Nanobody variants against a DUF5666 domain-containing protein

The target, from a Chthoniobacterales bacterium: MKSFLRRRTLFFFAALLGTGIAFAAGEDKSVEFHGTVSALDLPANTITVRSREKDYVFQIDPQRCAIVKDGGVSSPGAPASGLGSAQIGDTVVGILVVEQAKPVVTHLYLTTKPETGVRVKEKPGFITSPYHPGGEAIDVRGYRRGSLLVDKANGRIFLVP

The starting nanobody: DVQLQESGGGSVQAGGSLTLSCTASGLSSSFNIMGWYRQAPGKERELIATILGNGLTRYKDSVQGRFIITRDNTGDNTKSTVTLQMNRLKPEDTAVYYCNTYDMTKAKQTWGQGTRVTVSS

Predicted structure:
């Protein structure tokens, strides 16, 4: 039903070495960000995300933030704990909303190594998720090579080729 | 550390206008949240407007359409000035107005000292 990327709902913007923060369009007031994990403070529930050589510190409320690493398959029999599943160097795509002039992170998607989207033969500017080969074509004609996308079906991160 | 300097408060008759200004210095990046809160006598401090480094704004319903928040950043991202243009002021707008910034590189909120606005009938 839902595509991984639609023009009316912009969940993810990414570029290699981008700003790390993008705005979402449409009906919500969320902001997307991306980068790599450069620090973790689990007792304080903070994650530091590096983007374009700047570090951004995010306070995570585990009651309000869904944390998904590699589609949530990292722990047999039990889900990975909140930030405990994150590792330095992980690729991060996150979503936050602004409440009371403060960021509230609602989603963190993490992967140690993102796979690359699959170009659709004879359809330039379109790819499929590497996690659903032959699936719905995704229009990426506005994205730079190396941009990060999240497969909405499983929360897994992949790259625009 | 972030330093905030507020100005522009004062007294005005209902229907009048005032412009508040807040200059933040010592910012670590352009990605931060700046805003205005107000606190009327005997009431809790309330958020009335915010603006992000990318220009995205939000307003409390009671000021939507009357107040305009704008932002001017320096090119080196260490200094930013936020302006709140307050139009068609009502006696209910009487409060101490506080500038606020949230610095995402430090996960730290900083408050101004406040500037008083009095709207008389």
């Amino acid at each position: 039903m839902k595509s991984f990327l639609r023009r009316r709902t912009l969940f993810f913007f990414a570029a290699l070495l981008g700003t790390g923060i993008a705005f979402a369009a449409g009906e919500d007031k969320s902001v997307e960000f991306h980068g790599t994990v450069s620090a973790l403070d689990l007792p304080a529930n903070t994650i530091t995300v590096r983007s374009r050589e700047k570090d951004y510190v995010f306070q995570i409320d585990p009651q309000r933030c869904a944390i998904v690493k590699d589609g949530g398959v990292s722990s047999p029999g039990a889900p990975a704990s909140g930030l405990g599943s994150a590792q330095i160097g992980d690729t991060v795509v996150g979503i936050l909303v602004v409440e009371q002039a403060k960021p509230v992170v609602t989603h963190l998607y993490l992967t140690t190594k993102p796979e690359t989207g699959v170009r659709v033969k004879e359809k330039p500017g379109f790819i499929t998720s590497p996690y659903h080969p032959g699936g719905e074509a995704i229009d990426v004609r506005g994205y730079r090579r190396g941009s990060l996308l999240v497969d909405k079906a499983n929360g897994r991160i992949f790259l625009v080729p | 550390d972030v330093q905030l300097q507020e100005s522009g408060g004062g007294s005005v008759q209902a229907g009048g206008s005032l412009t508040l200004s807040c200059t933040a210095s010592g910012l670590s990046s352009s990605f931060n949240i700046m805003g205005w809160y107000r606190q009327a006598p005997g009431k809790e401090r309330e958020l009335i407007a915010t603006i992000l480094g990318n220009g995205l704004t939000r307003y409390k319903d009671s000021v939507q359409g009357r107040f305009i928040i704008t932002r001017d950043n320096t090119g080196d991202n260490t200094k930013s000035t936020v302006t709140l243009q307050m139009n068609r002021l009502k006696p209910e707008d009487t409060a101490v107005y506080y500038c606020n910034t949230y610095d995402m590189t430090k996960a730290k909120q900083t408050w101004g000292q406040g500037t008083r606005v009095t709207v008389s009938s």

The site comprised target strand residues V31, K54 to F58, L96, V98, K102 and P103, with D28, K29, Q100 and A101 in loops. Binder residues are numbered sequentially, without an antibody scheme. Binding was never measured, and every structure and outcome here was computed.

1. S28W replaced a CDR1 serine that made a backbone hydrogen bond with target K54. Predicted affinity decreased. The variant could not be placed reliably on the target, perhaps because the bulky indole disturbed the loop.

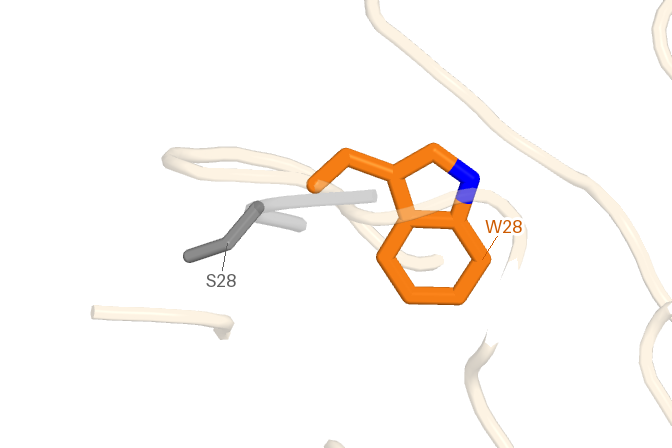
S28W on the earlier pose, with the old side chain gray and the new one orange; target residues, blue in close-ups, are too distant to appear. Each close-up shows one of several predicted models, with close polar atoms joined by dashes; the text goes by what most predictions agree on, which may be fewer bonds.

2. F31M+Y102S changed two binder aromatics: F31 lay against target I21 and Y56, and Y102 against target K102 and P103. The predicted effect was strongly negative, and no dependable pose emerged. Losing two flat packing surfaces probably mattered, though their shares could not be separated.

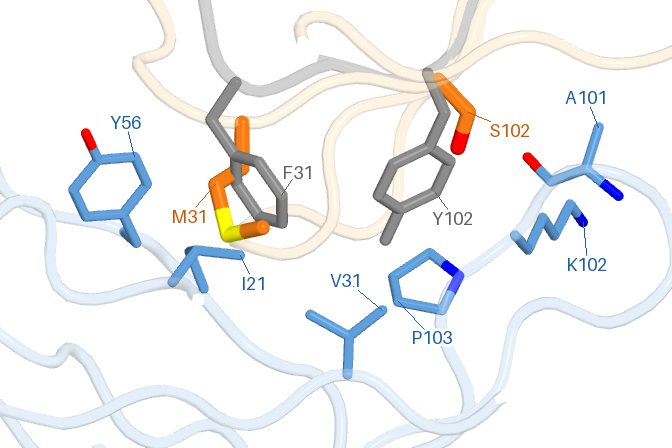
F31M+Y102S on the earlier pose, with target I21, Y56, K102 and P103.

3. S29D+R58Q altered a serine touching target K54 and an arginine pressed against target K29, like charge against like. Predicted affinity increased, and both changes were kept. Binder D29 formed a salt bridge with target K54 and a hydrogen bond to target Y56, while binder Q58 packed against target V98 and hydrogen-bonded to its backbone. The pair apparently gained an attraction and shed a repulsion.

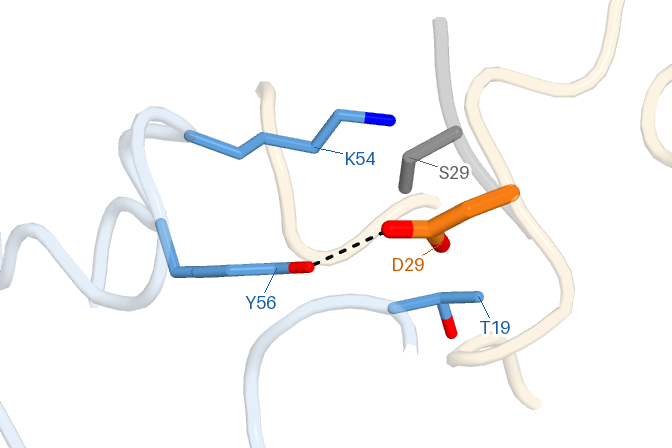
S29D with target T19, K54 and Y56.

4. I33D+L52R put charges in place of binder I33, which contacted target V98, A101, K102 and P103, and binder L52, which contacted target F23 and V98. Predicted affinity fell sharply. The pose became uncertain, plausibly because charged groups are costly to bury against largely nonpolar surfaces.

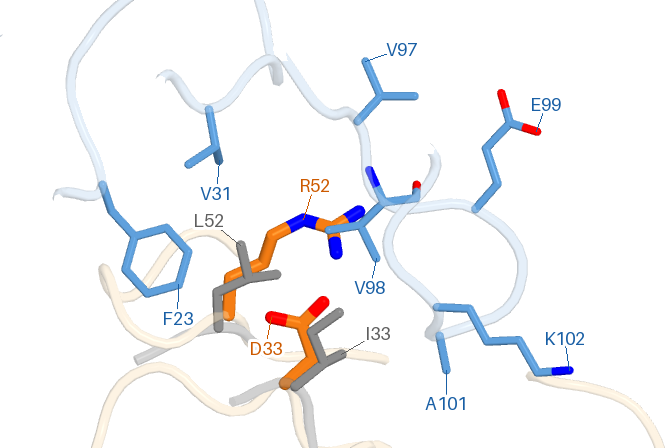
I33D+L52R on the earlier pose, with target F23, V31, V98 and A101.

5. Q58R restored the original arginine in place of the glutamine bonded to the backbone of target V98. The change was predicted to be harmful. The arginine again sat beside target K29, and the bond was gone. This isolated a benefit of binder Q58, probably some mixture of hydrogen bonding and relief from repulsion.

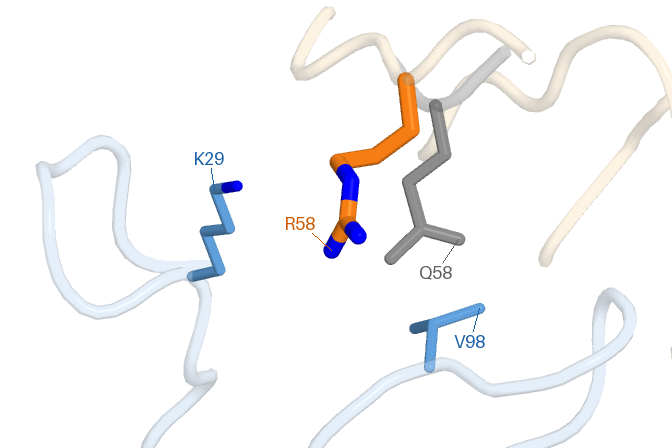
Q58R with target K29 and V98.

6. L56F+A107V enlarged binder L56, which only grazed target K29, and binder A107, which rested on target V57. Predicted affinity was much lower. Both new side chains packed against those same partners, but binder T105 lost contact with target Y56, and binder Q109 with target K102. The added bulk may have shifted CDR3, though either change could have been responsible.

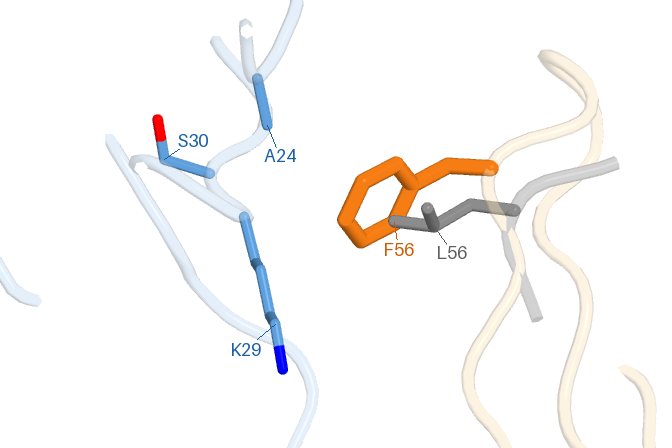
L56F with target A24, K29 and S30.

7. L56I swapped the same leucine, at the fringe of target K29, for its isomer. This was predicted to be harmless but brought no clear gain, so leucine stayed. The isoleucine held no lasting contact, while binder D29 gained packing against target Y56. The leucine's faint contact seemed to count for little.

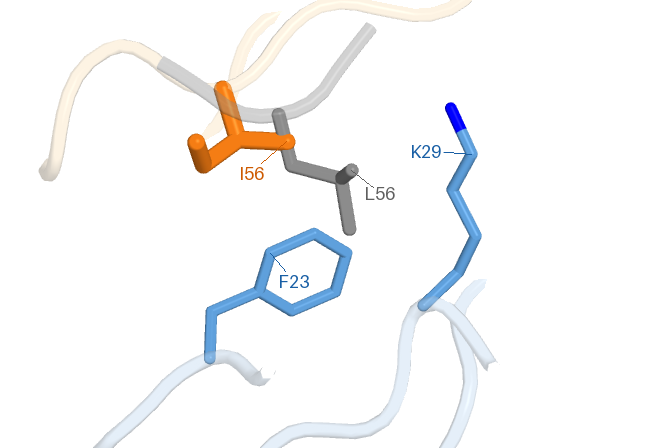
L56I with target F23 and K29.

8. N54M+Y102L replaced a CDR2 asparagine lying on target F23 and the CDR3 tyrosine covering target K102 and P103. The predicted effect was large and negative, with no trustworthy placement of the binder. As in variant 2, an aromatic ring had gone from binder position 102, but the methionine could also have contributed.

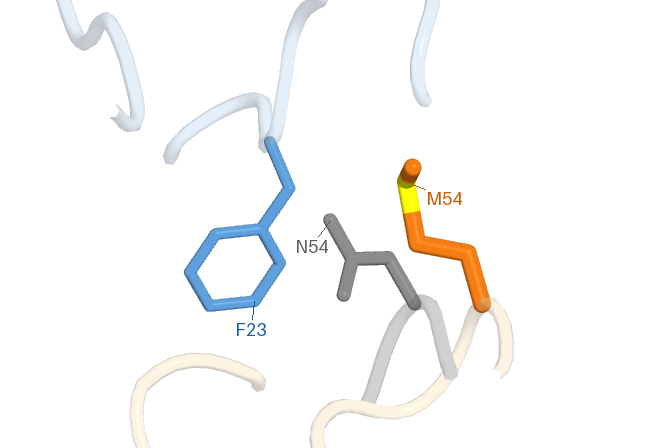
N54M on the earlier pose, with target F23.

9. L52P changed the CDR2 leucine that contacted target F23 and V98. Predicted affinity was lower. Proline hardly reached target V98 and had left target F23, so shorter reach was a likely cause, possibly compounded by its constraint on the backbone.

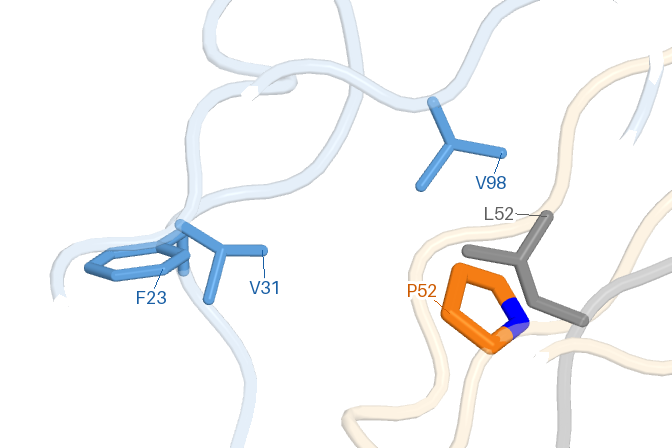
L52P with target F23, V31 and V98.

10. F31Y+Y102D added a hydroxyl to binder F31, then against target T19, I21, F23 and Y56, and put an acid in place of the tyrosine on target K102 and P103. The pair was predicted to be very harmful, and the binding mode was unresolved. An aspartate might seem suited to a nearby lysine, but it could hardly replace a ring's packing. The hydroxyl's part remained unknown.

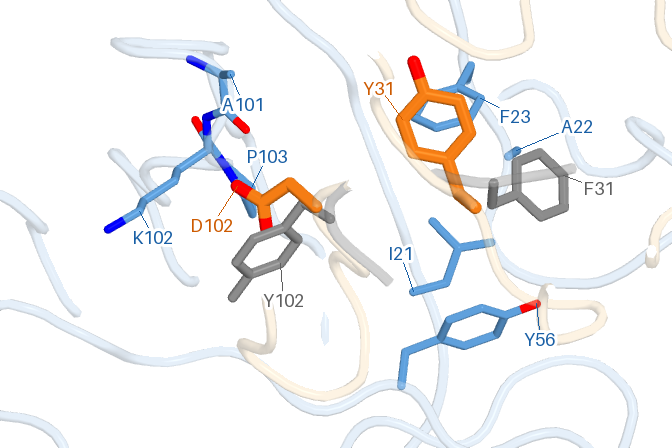
F31Y+Y102D on the earlier pose, with target I21, F23, Y56, K102 and P103.

11. Y102W exchanged that tyrosine, on target K102 and P103, for a larger aromatic. Predicted affinity was higher, and this became the best design so far. Tryptophan kept both partners; binder L52 gained contact with target V31, while binder Q109 lost target K102. The broader ring probably covered the proline and the lysine's aliphatic stem better, consistent with the poor showing of variants carrying serine, leucine or aspartate here.

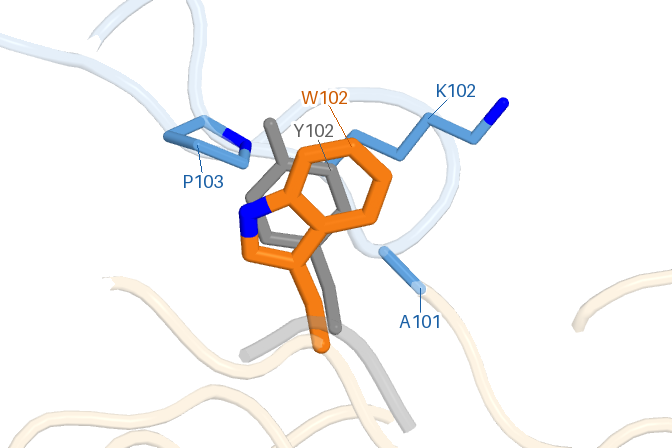
Y102W with target A101, K102 and P103.

12. F31Y+L52K altered binder F31, now against target I21, Y56 and F58, and binder L52, against target V31 and V98. Predicted affinity dropped steeply. No convincing pose was found. Both changes brought polar groups to hydrophobic contacts, a likely cost that could not be assigned to either alone.

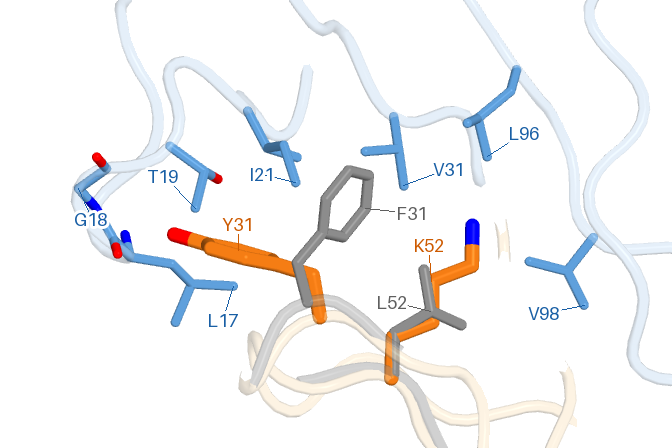
F31Y+L52K on the earlier pose, with target I21, V31, L96 and V98.

13. D29A removed the binder carboxylate that paired with target K54 and hydrogen-bonded to target Y56. The predicted effect was negative. Alanine made no stable contact, binder S28 lost its bond to target K54, and binder L52 left target V31, although binder M104 gained target F58. The aspartate thus appeared to help anchor CDR1.

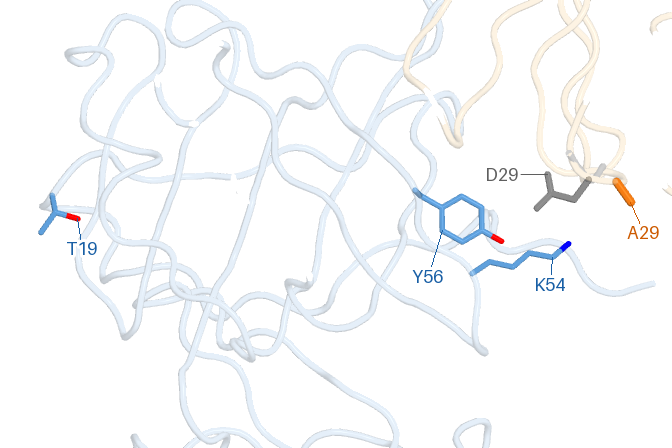
D29A with target T19, K54 and Y56.

14. S28M+N100D changed the binder serine with the backbone bond to target K54 and a CDR3 asparagine that just brushed target A101. Predicted affinity decreased. The aspartate remained marginal, methionine had no persistent contact, and binder D29 lost packing on target K54, which binder T105 now touched. With variant 1, this hinted that binder position 28 disliked bulk, though the new charge might also have hurt.

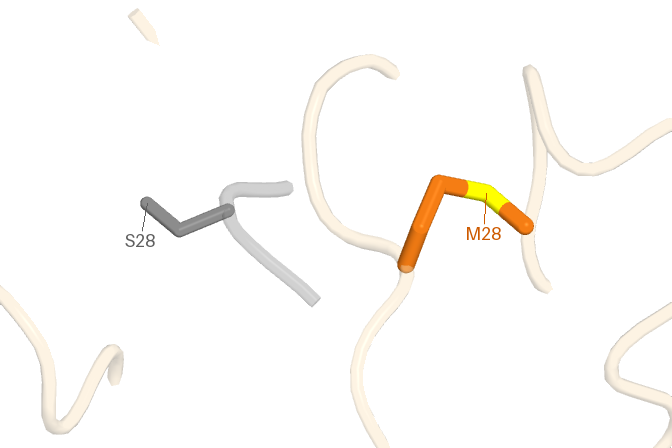
S28M, with the old binder laid onto the new pose and no target residue near enough to draw.

15. N100Y placed a ring where the binder's asparagine scarcely met target A101. The change was predicted to be helpful and was carried forward. The tyrosine packed against target A101 and hydrogen-bonded to its backbone, while binder Y37 lost its bond to the backbone of target Q100. Reaching across a loosely filled space apparently outweighed that loss.

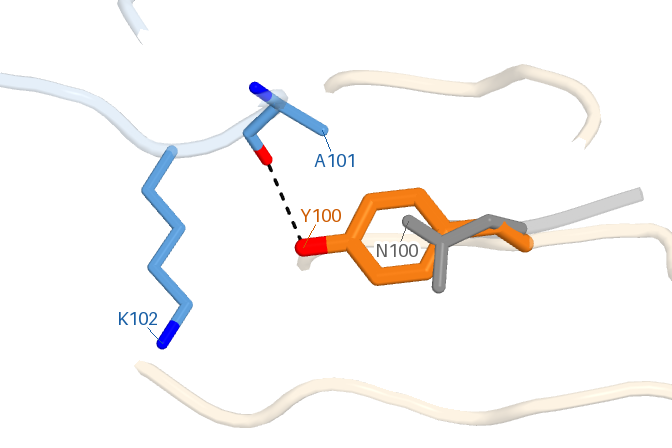
N100Y with target A101 and K102.

16. L52K, this time alone, replaced the binder leucine resting on target V31. Predicted affinity was lower. The lysine lay against target F23 and V98, and binder F31 gained target A22 and V31, but binder D29 lost packing on target K54 and Y56, as did binder Y37 on target A101. A charge on this nonpolar patch may have displaced the binder. The larger drop in variant 12 suggested an added cost from F31Y, though the backgrounds differed.

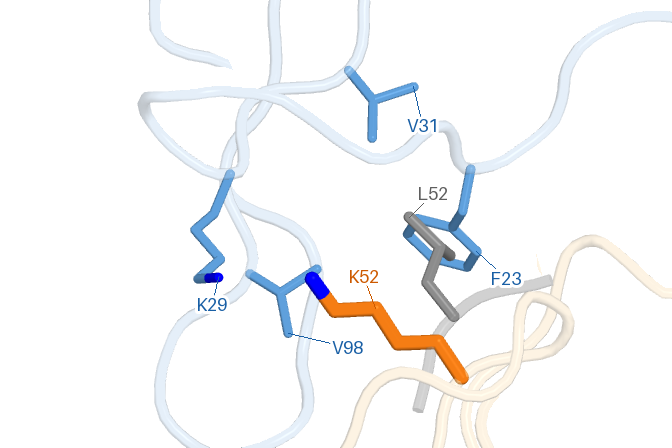
L52K with target F23, K29, V31 and V98.

The best design overall was variant 15, carrying S29D+R58Q+N100Y+Y102W. Its modelled interface was confident, and its predicted affinity was far higher than that of the starting nanobody.

Its sequence: DVQLQESGGGSVQAGGSLTLSCTASGLSDSFNIMGWYRQAPGKERELIATILGNGLTQYKDSVQGRFIITRDNTGDNTKSTVTLQMNRLKPEDTAVYYCYTWDMTKAKQTWGQGTRVTVSS

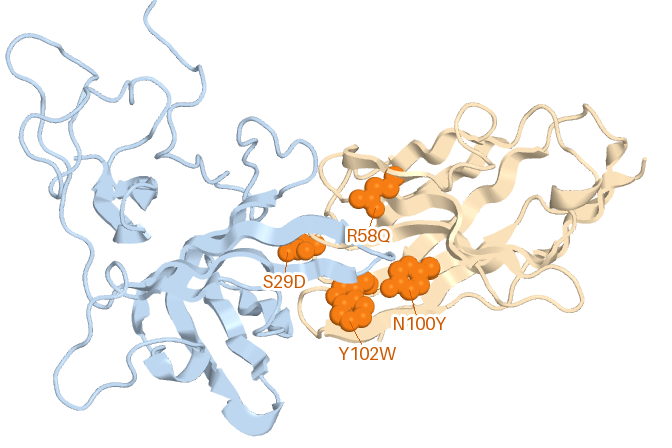
The final complex, with the target pale blue, the binder pale orange and the side chains that differ from the start as orange spheres.

For this target, the predictions favored a nonpolar center with well-matched polar contacts around it. In CDR3 they preferred tryptophan at binder position 102, over target K102 and P103, and tyrosine at binder position 100, against target A101. They also favored an aspartate at binder position 29, beside target K54 and Y56, and a neutral glutamine at binder position 58, bonding to the backbone of target V98.

Binder L52 was best left as leucine. Hydrophobic F31 and I33 of the binder also looked worth keeping, although each was changed only in pairs. Binder Y37, L47 and T50 met target A101, and binder M104 made a backbone hydrogen bond with target V57, but these positions were never varied.

The predictions argued against bulk at binder position 28, arginine at 58, and proline or positive charge at 52. On the weaker evidence of paired changes, they also discouraged polarity at binder positions 31 and 33, losing the aromatic ring at 102, and enlarging 56 and 107 together.